# A minibinder against a GNAT family acetyltransferase

The target was an acetyltransferase (GNAT) family protein from Peptoniphilaceae.

Target sequence: MVLASVSDICDIADIIMDCSIGQDYYPSQAILNNKLKEGIRRKEVWICKDNNIIIGVLWVMKKGMFGSYPYLHIIAVKEGWRFNGVGSKMMKYLHDNIVSTDSDFLLKKLFLLVNTDNKSAIKFYEKFEYMEICEIDSLFRKGKKERLMIKKFFKS

Starting binder sequence: NLKKIKKKFKKVKKYLKNGGDKEEAKEKFKEIIEEILDELDKSDDKDKKELLKILKTMLRRFRPFE

Computed backbone of the complex, before any changes:
Amino acid sequence: MVLASVSDICDIADIIMDCSIGQDYYPSQAILNNKLKEGIRRKEVWICKDNNIIIGVLWVMKKGMFGSYPYLHIIAVKEGWRFNGVGSKMMKYLHDNIVSTDSDFLLKKLFLLVNTDNKSAIKFYEKFEYMEICEIDSLFRKGKKERLMIKKFFKS
Amino acid sequence: NLKKIKKKFKKVKKYLKNGGDKEEAKEKFKEIIEEILDELDKSDDKDKKELLKILKTMLRRFRPFE
Repeated sequence: MVLASVSDICDIADIIMDCSIGQDYYPSQAILNNKLKEGIRRKEVWICKDNNIIIGVLWVMKKGMFGSYPYLHIIAVKEGWRFNGVGSKMMKYLHDNIVSTDSDFLLKKLFLLVNTDNKSAIKFYEKFEYMEICEIDSLFRKGKKERLMIKKFFKS
Repeated sequence: NLKKIKKKFKKVKKYLKNGGDKEEAKEKFKEIIEEILDELDKSDDKDKKELLKILKTMLRRFRPFE
């Protein structure tokens, strides 16, 4: 996996907007492109390639949760490559290579938010030892629930 | 405990309302979040609900994006 560059934005945005998570969070591709540009500048966007094709996107905001904690914003796999271990590979890279080596992750806690209707994503995160803290109503969209989940990296 | 955490939260909110430094407030909220996360495992259901109420308030105040 490598850090994304500005030249990758269109391919990344296509993958994200093809997923429910992109459609849920971003009202337009123009808004997503602007946010991606900032995320890439901050070195928060990672990509996975197969034969020079971008097939996976991992977006971790270093201070995205409560203004101070790392936040897994988006993990997305290109249509056609799903259910082939790409998501698991990206999650392992995040935990083993990004969290362990970046000083901005010294807090040793990584948060995410997931729509409670997204049962498959919740199962995926639970497989990687993310645990529920709570559910919150209408955080982003009225009448929708998000589950706040956390993974801790040191036992204290 | 819960009472101490509630006092800290109210104090930092007042500091911000009175024009306090945003970066200093973020550091103080981080301390409060750490205390909440540590206390959640030790608390009965009643105290958990109160701790989560504070946490949800902070989540709405400091939304992860937008």

All structures and outcomes described here were predicted by computation, and none was tested in an experiment.

## The binder's C-terminal loop and helix 2

The R60N+P64V design was predicted to bind far worse than the starting binder, which remained the baseline, the best design so far. In helix 3, binder R60 had touched target I136 and hydrogen-bonded to the backbone of target D137; asparagine did neither. In the loop, valine kept proline's contact with target Y71 but traded target L113 and F140 for M65. Binder R63 also lost its hydrogen bond to target L139, suggesting that the disturbance spread along the loop.

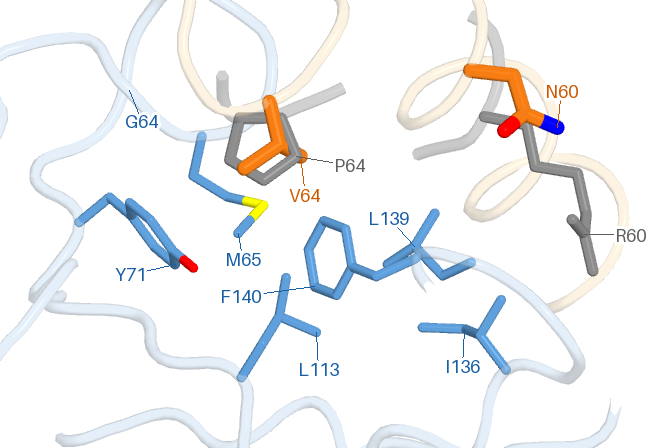
R60N+P64V near target Y71, L113, I136 and F140, with old side chains gray, new ones orange and target residues blue. In every panel, a dashed line is a polar contact in that particular model; a bond that most other predictions lack is treated as absent in the text.

R63P+F65H was about neutral for predicted binding and was not kept. Proline gave up arginine's packing and hydrogen bond with target L139. Histidine preserved the ring contacts with target Y25, Y71, H73 and F140, adding hydrogen bonds to Y71 and H73. A loss and a gain may have cancelled.

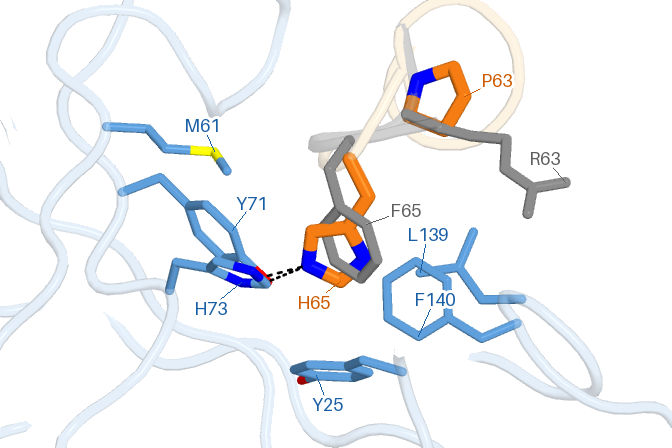
R63P+F65H beside target Y25, Y71, H73, L139 and F140.

With L37H+L40I, the modelled interface was far worse than the baseline's. Histidine still lay against target K109, but isoleucine lost a glancing contact with target I133, and binder L52 left target C134. A polar ring may have suited the lysine's hydrocarbon stem less well than leucine, though these modest changes hardly explained so large a drop.

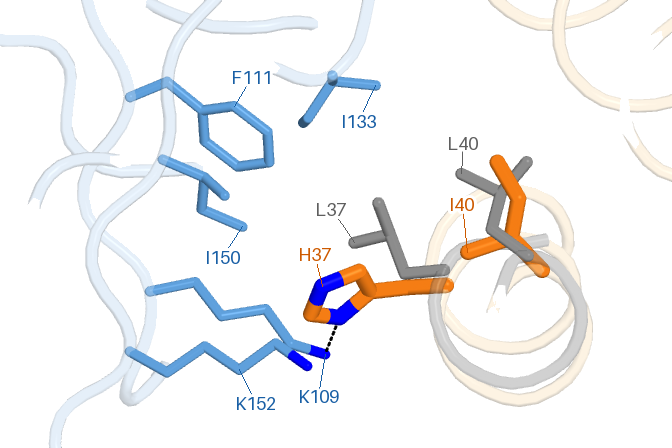
L37H+L40I near target K109, F111, I133 and I150.

Under D41G+F62V, the computed interaction was strongly disfavored. Glycine removed only a faint contact with target K152, but its flexibility could have destabilized helix 2. Valine met target M65 and F140 instead of F66. Binder K56 also lost target C134 and E135, and binder P64 lost target L113, so the effects reached beyond the mutated sites.

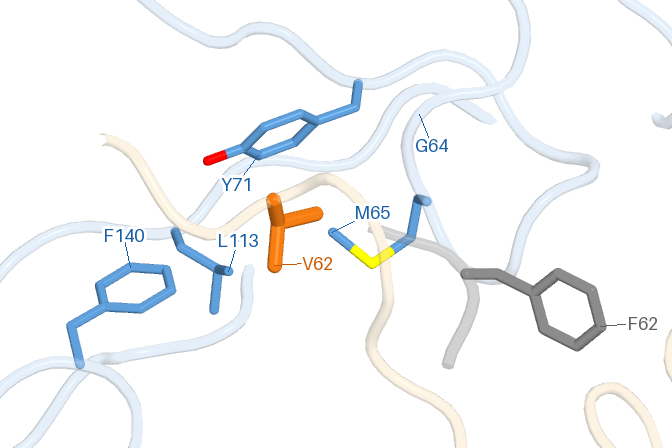
F62V near target M65, Y71 and F140, with the old binder laid onto the new pose.

In K30E+L40H, predicted binding was about as strong as in the baseline, which stayed unchanged. Glutamate gave up lysine's contacts with target Y69 and L107 but hydrogen-bonded to target S68, while binder K26 gained a bond to the backbone of target G67, perhaps compensating. Histidine, like leucine, only grazed target I133.

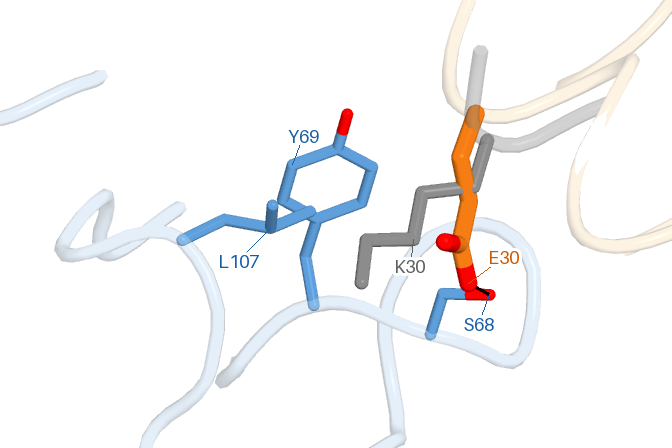
K30E beside target S68, Y69 and L107.

When L37W+F65M was made, predicted recognition of the target deteriorated. Tryptophan reached beyond target K109 to F111 and I133. Methionine retained target Y25, H73 and F140, exchanged Y71 for M61, and bonded through its backbone to target K35. The added contacts may not have offset crowding in helix 2 or the loss of a flat ring among the target's aromatics.

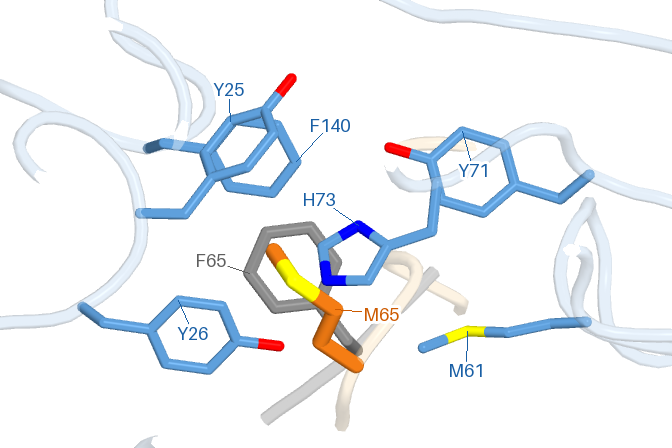
F65M among target Y25, M61, Y71, H73 and F140.

## Helix 3 and the contacts flanking it

The L55M+R63N design was predicted to bind worse than the baseline. Methionine kept leucine's contact with target F66, whereas asparagine touched target F140 and lost arginine's hold on target L139. Binder K56 shifted its hydrogen bond along the target backbone from E135 to D137, and binder R60 from D137 to S138. Helix 3 may have slipped into a less suitable position.

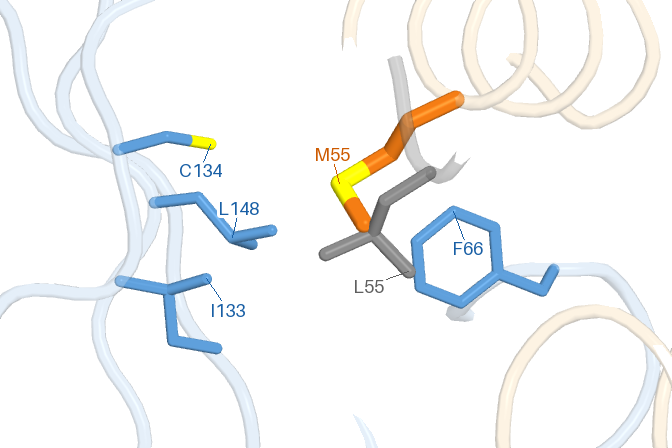
L55M near target F66, I133, C134 and L148.

L59A+E66N was favorable for predicted binding and became the baseline. Binder L59 had touched target M65, F66, I136 and L139; alanine kept only F66, while binder P64 gained target G64. Glutamate at the binder's end had only brushed target Y25 and K35, and asparagine brushed K35 alone. Less bulk may have let the loop settle, or removing a charge may have helped; neither mutation was tried alone.

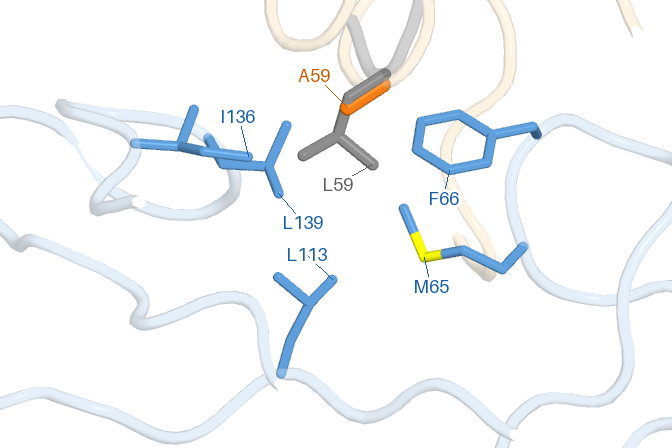
L59A facing target M65, F66, I136 and L139.

For L37V+F65L, the computed interface was poorer than that of the new baseline. Valine still met target K109, but leucine at binder position 65 lost the whole cluster of target Y25, Y71, H73 and F140, merely skimming target K35. Hydrophobicity alone seemed insufficient there, although valine's lower helix propensity could also have contributed.

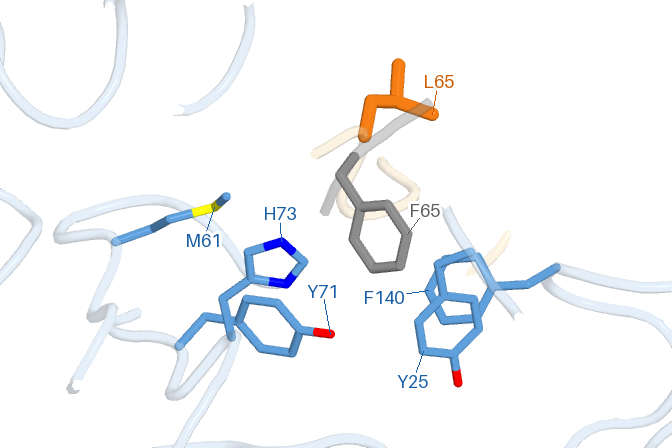
F65L with target Y25, Y71, H73 and F140.

Under K30L+L52R, the predicted interaction was essentially unaffected, and the pair was set aside. Leucine retained target Y69 and L107 but lost target S68 and the hydrogen bond to Y69. Arginine kept target C134 and bonded to the backbone of target I133. Binder L37 gained target I150 as binder A59 lost target F66, completing what looked like an even trade.

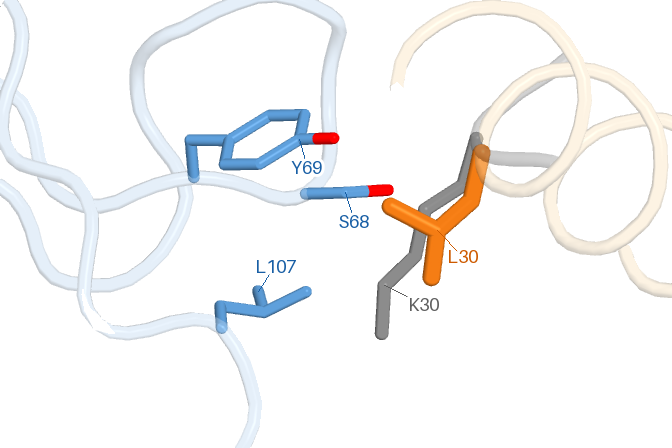
K30L beside target S68, Y69 and L107.

In I33E+R60H, predicted binding was far weaker than in the baseline. Binder I33 had rested against target F66 and Y69, and binder R60 had bonded to the backbone of target D137. The new complex could not be modelled reliably, so its contacts were unknown. Placing a carboxylate against aromatic rings, away from water, was one plausible cost.

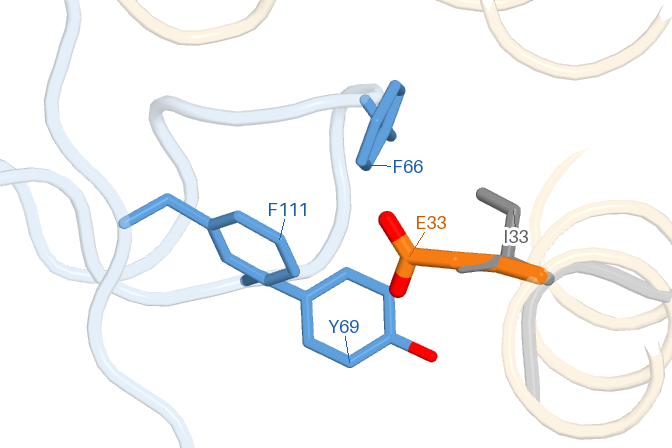
I33E near target F66, Y69 and F111, with the variant laid onto the earlier design's pose.

Once L52Q+M58I was made, predicted recognition improved, and both mutations joined the baseline. Glutamine kept leucine's contact with target C134 and added a hydrogen bond to the backbone of target I133. Isoleucine stayed against target F66, while binder K26 gained target G67 and binder L37 gained target I150. Arginine at binder position 52 had made the same bond in a neutral design, so that bond alone was not a sure explanation.

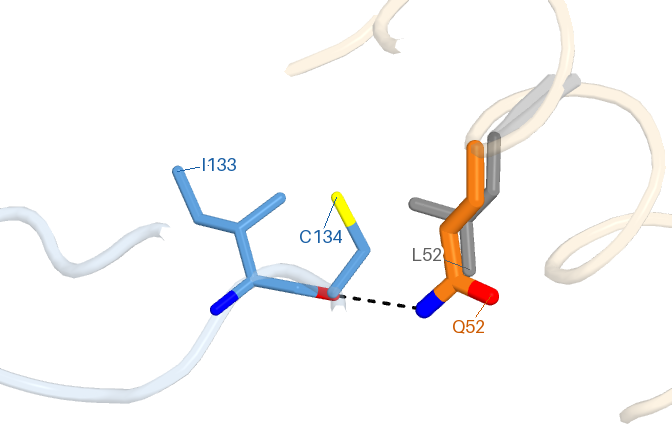
L52Q beside target I133 and C134.

## Charged contacts and the surroundings of target F66

The E34T+K56E design was expected to bind worse than this baseline. Threonine kept a hydrogen bond to target Y69 but lost glutamate's packing there and its salt bridge to target K109. The charge reversal at binder position 56 exchanged target C134 and the bond to the E135 backbone for contact with target I136. Repulsion from target E135 and D137 may have added to these losses.

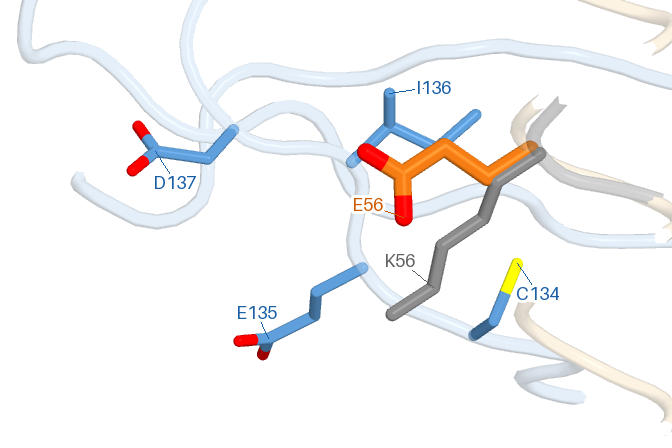
K56E alongside target C134, E135, I136 and D137.

L40R+F62R was unfavorable for modelled binding. Binder R40 gained packing and a hydrogen bond with target I133, but binder R62 kept only target G67 and lost target F66. As with F62V, a poorer prediction accompanied the loss of that ring-to-ring contact, suggesting it mattered, though each design carried a second mutation.

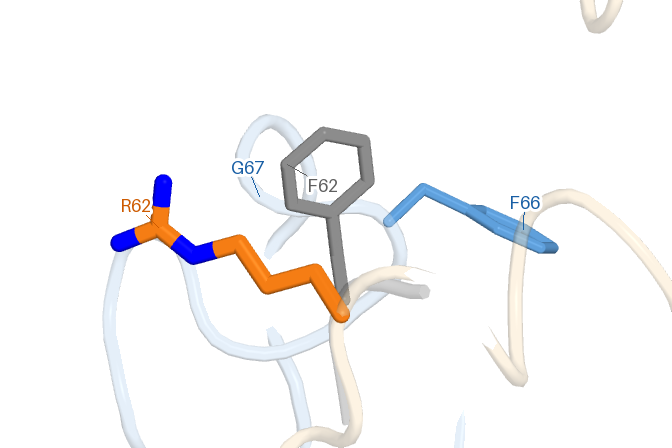
F62R beside target F66 and G67.

With I33E+L55M, the predicted interface fell short of the baseline's. Glutamate remained against target F66 and Y69, and methionine added target I133 to its contact with F66. Keeping the same neighbors did not guarantee suitable chemistry: burying the charge probably cost favorable interactions with water. Both mutations had appeared in poorer designs before, however, so blame could not be assigned.

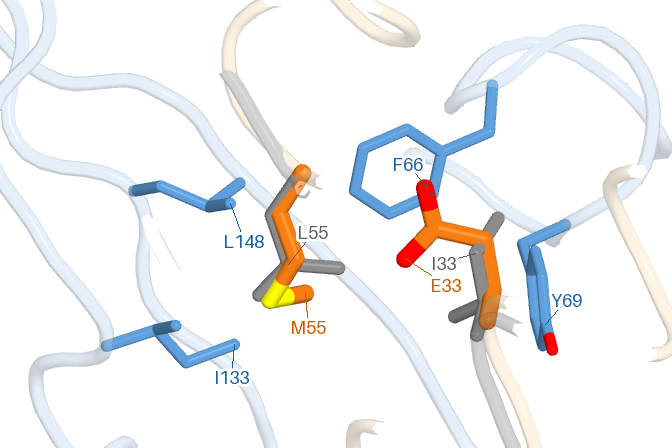
I33E+L55M near target F66, Y69 and I133.

Under L40F+L55Q, interaction with the target was predicted to be disfavored. Phenylalanine only grazed target I133, as leucine had, and glutamine still touched target F66. The contacts did not explain the decline, but a polar amide may have been a poorer partner than leucine for that nonpolar ring.

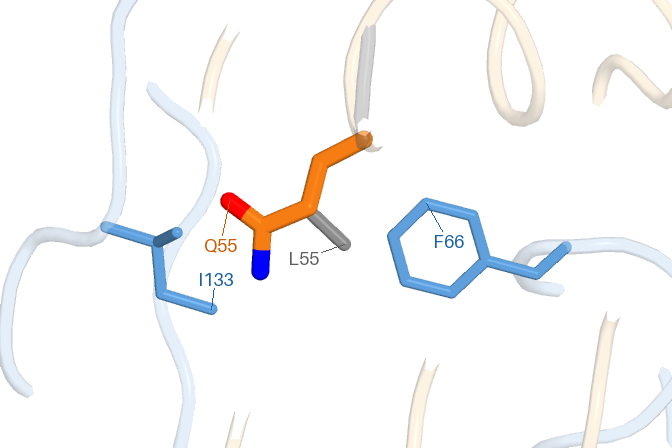
L55Q near target F66 and I133.

## Along the two helices and into the loop

In K30R+L40W, computed binding was about as strong as in the baseline, and neither mutation was adopted. Arginine reproduced lysine's contacts with target S68, Y69 and L107, including the hydrogen bond from the binder's backbone to Y69. Tryptophan made firmer contact with target I133, with no evident benefit to the design.

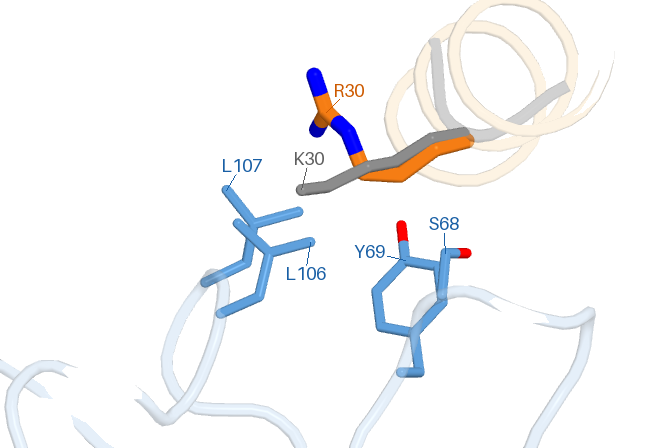
K30R beside target S68, Y69, L106 and L107.

When K56I+I58V was made, predicted recognition continued essentially unaltered, and the baseline stood. Isoleucine lost the bond to the backbone of target E135 but kept target C134 and added I136; valine still reached target F66. Nonpolar packing may have replaced the hydrogen bond without the negative charge that K56E had introduced.

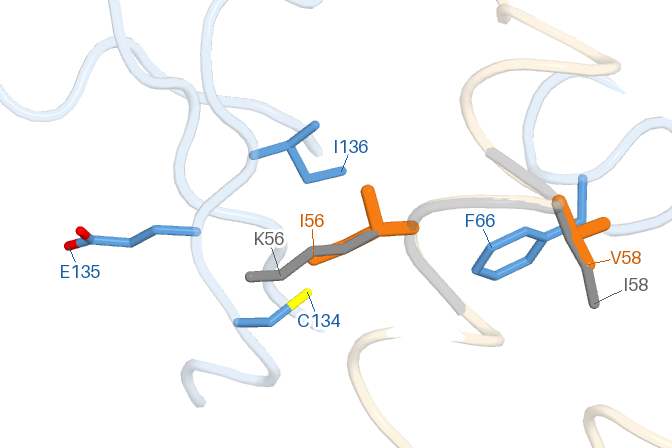
K56I+I58V near target F66, C134, E135 and I136.

The R63A+F65W design was predicted to bind worse than the baseline. Alanine lost arginine's packing on target L139 and its bond to that residue's backbone. Tryptophan matched the baseline's contacts with target Y25, H73 and F140. Unlike histidine in R63P+F65H, it added no hydrogen bonds, perhaps leaving the loss of arginine uncompensated.

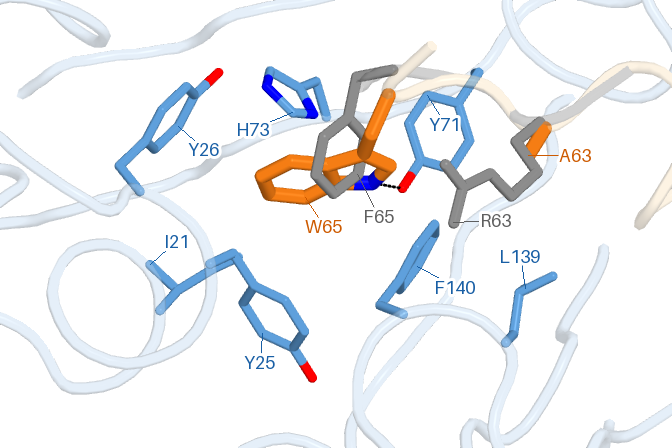
R63A+F65W among target Y25, H73, L139 and F140.

## The interface as a whole

The best design carried L52Q+M58I+L59A+E66N. It was predicted to bind far better than the starting binder, with a confidently modelled interface.

Final binder sequence: NLKKIKKKFKKVKKYLKNGGDKEEAKEKFKEIIEEILDELDKSDDKDKKELQKILKTIARRFRPFN

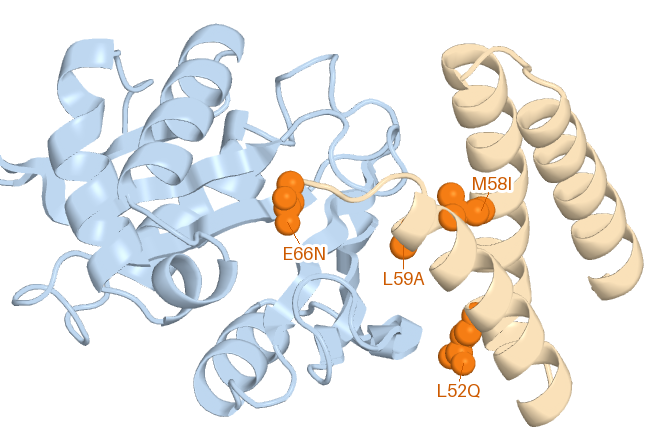
The final complex, with the target pale blue, the binder pale orange and the side chains of L52Q+M58I+L59A+E66N as orange spheres.

The predictions favored a nonpolar surround for target F66, built from binder I33, L55, I58, a small A59 and aromatic F62. Along helix 2, they favored acidic E34 against target Y69 and K109, with leucine at position 37. Binder positions 30 and 40 accepted several side chains without a net gain.

In the best model, polar binder residues Q52, K56, R60 and R63 hydrogen-bonded to the target backbone between I133 and L139, although isoleucine was tolerated at binder position 56. The loop fared best with proline at 64 and a modest aromatic ring at 65, phenylalanine or possibly histidine, facing target Y25, H73 and F140.

Because mutations came in pairs, these preferences remained inferences. The predictions argued against acidic residues at binder positions 33 and 56, glutamine or methionine at 55, aliphatic side chains at 65, and replacing L37, R60, F62 or P64. They favored matching each side chain's size and chemistry to its site over simply adding contacts.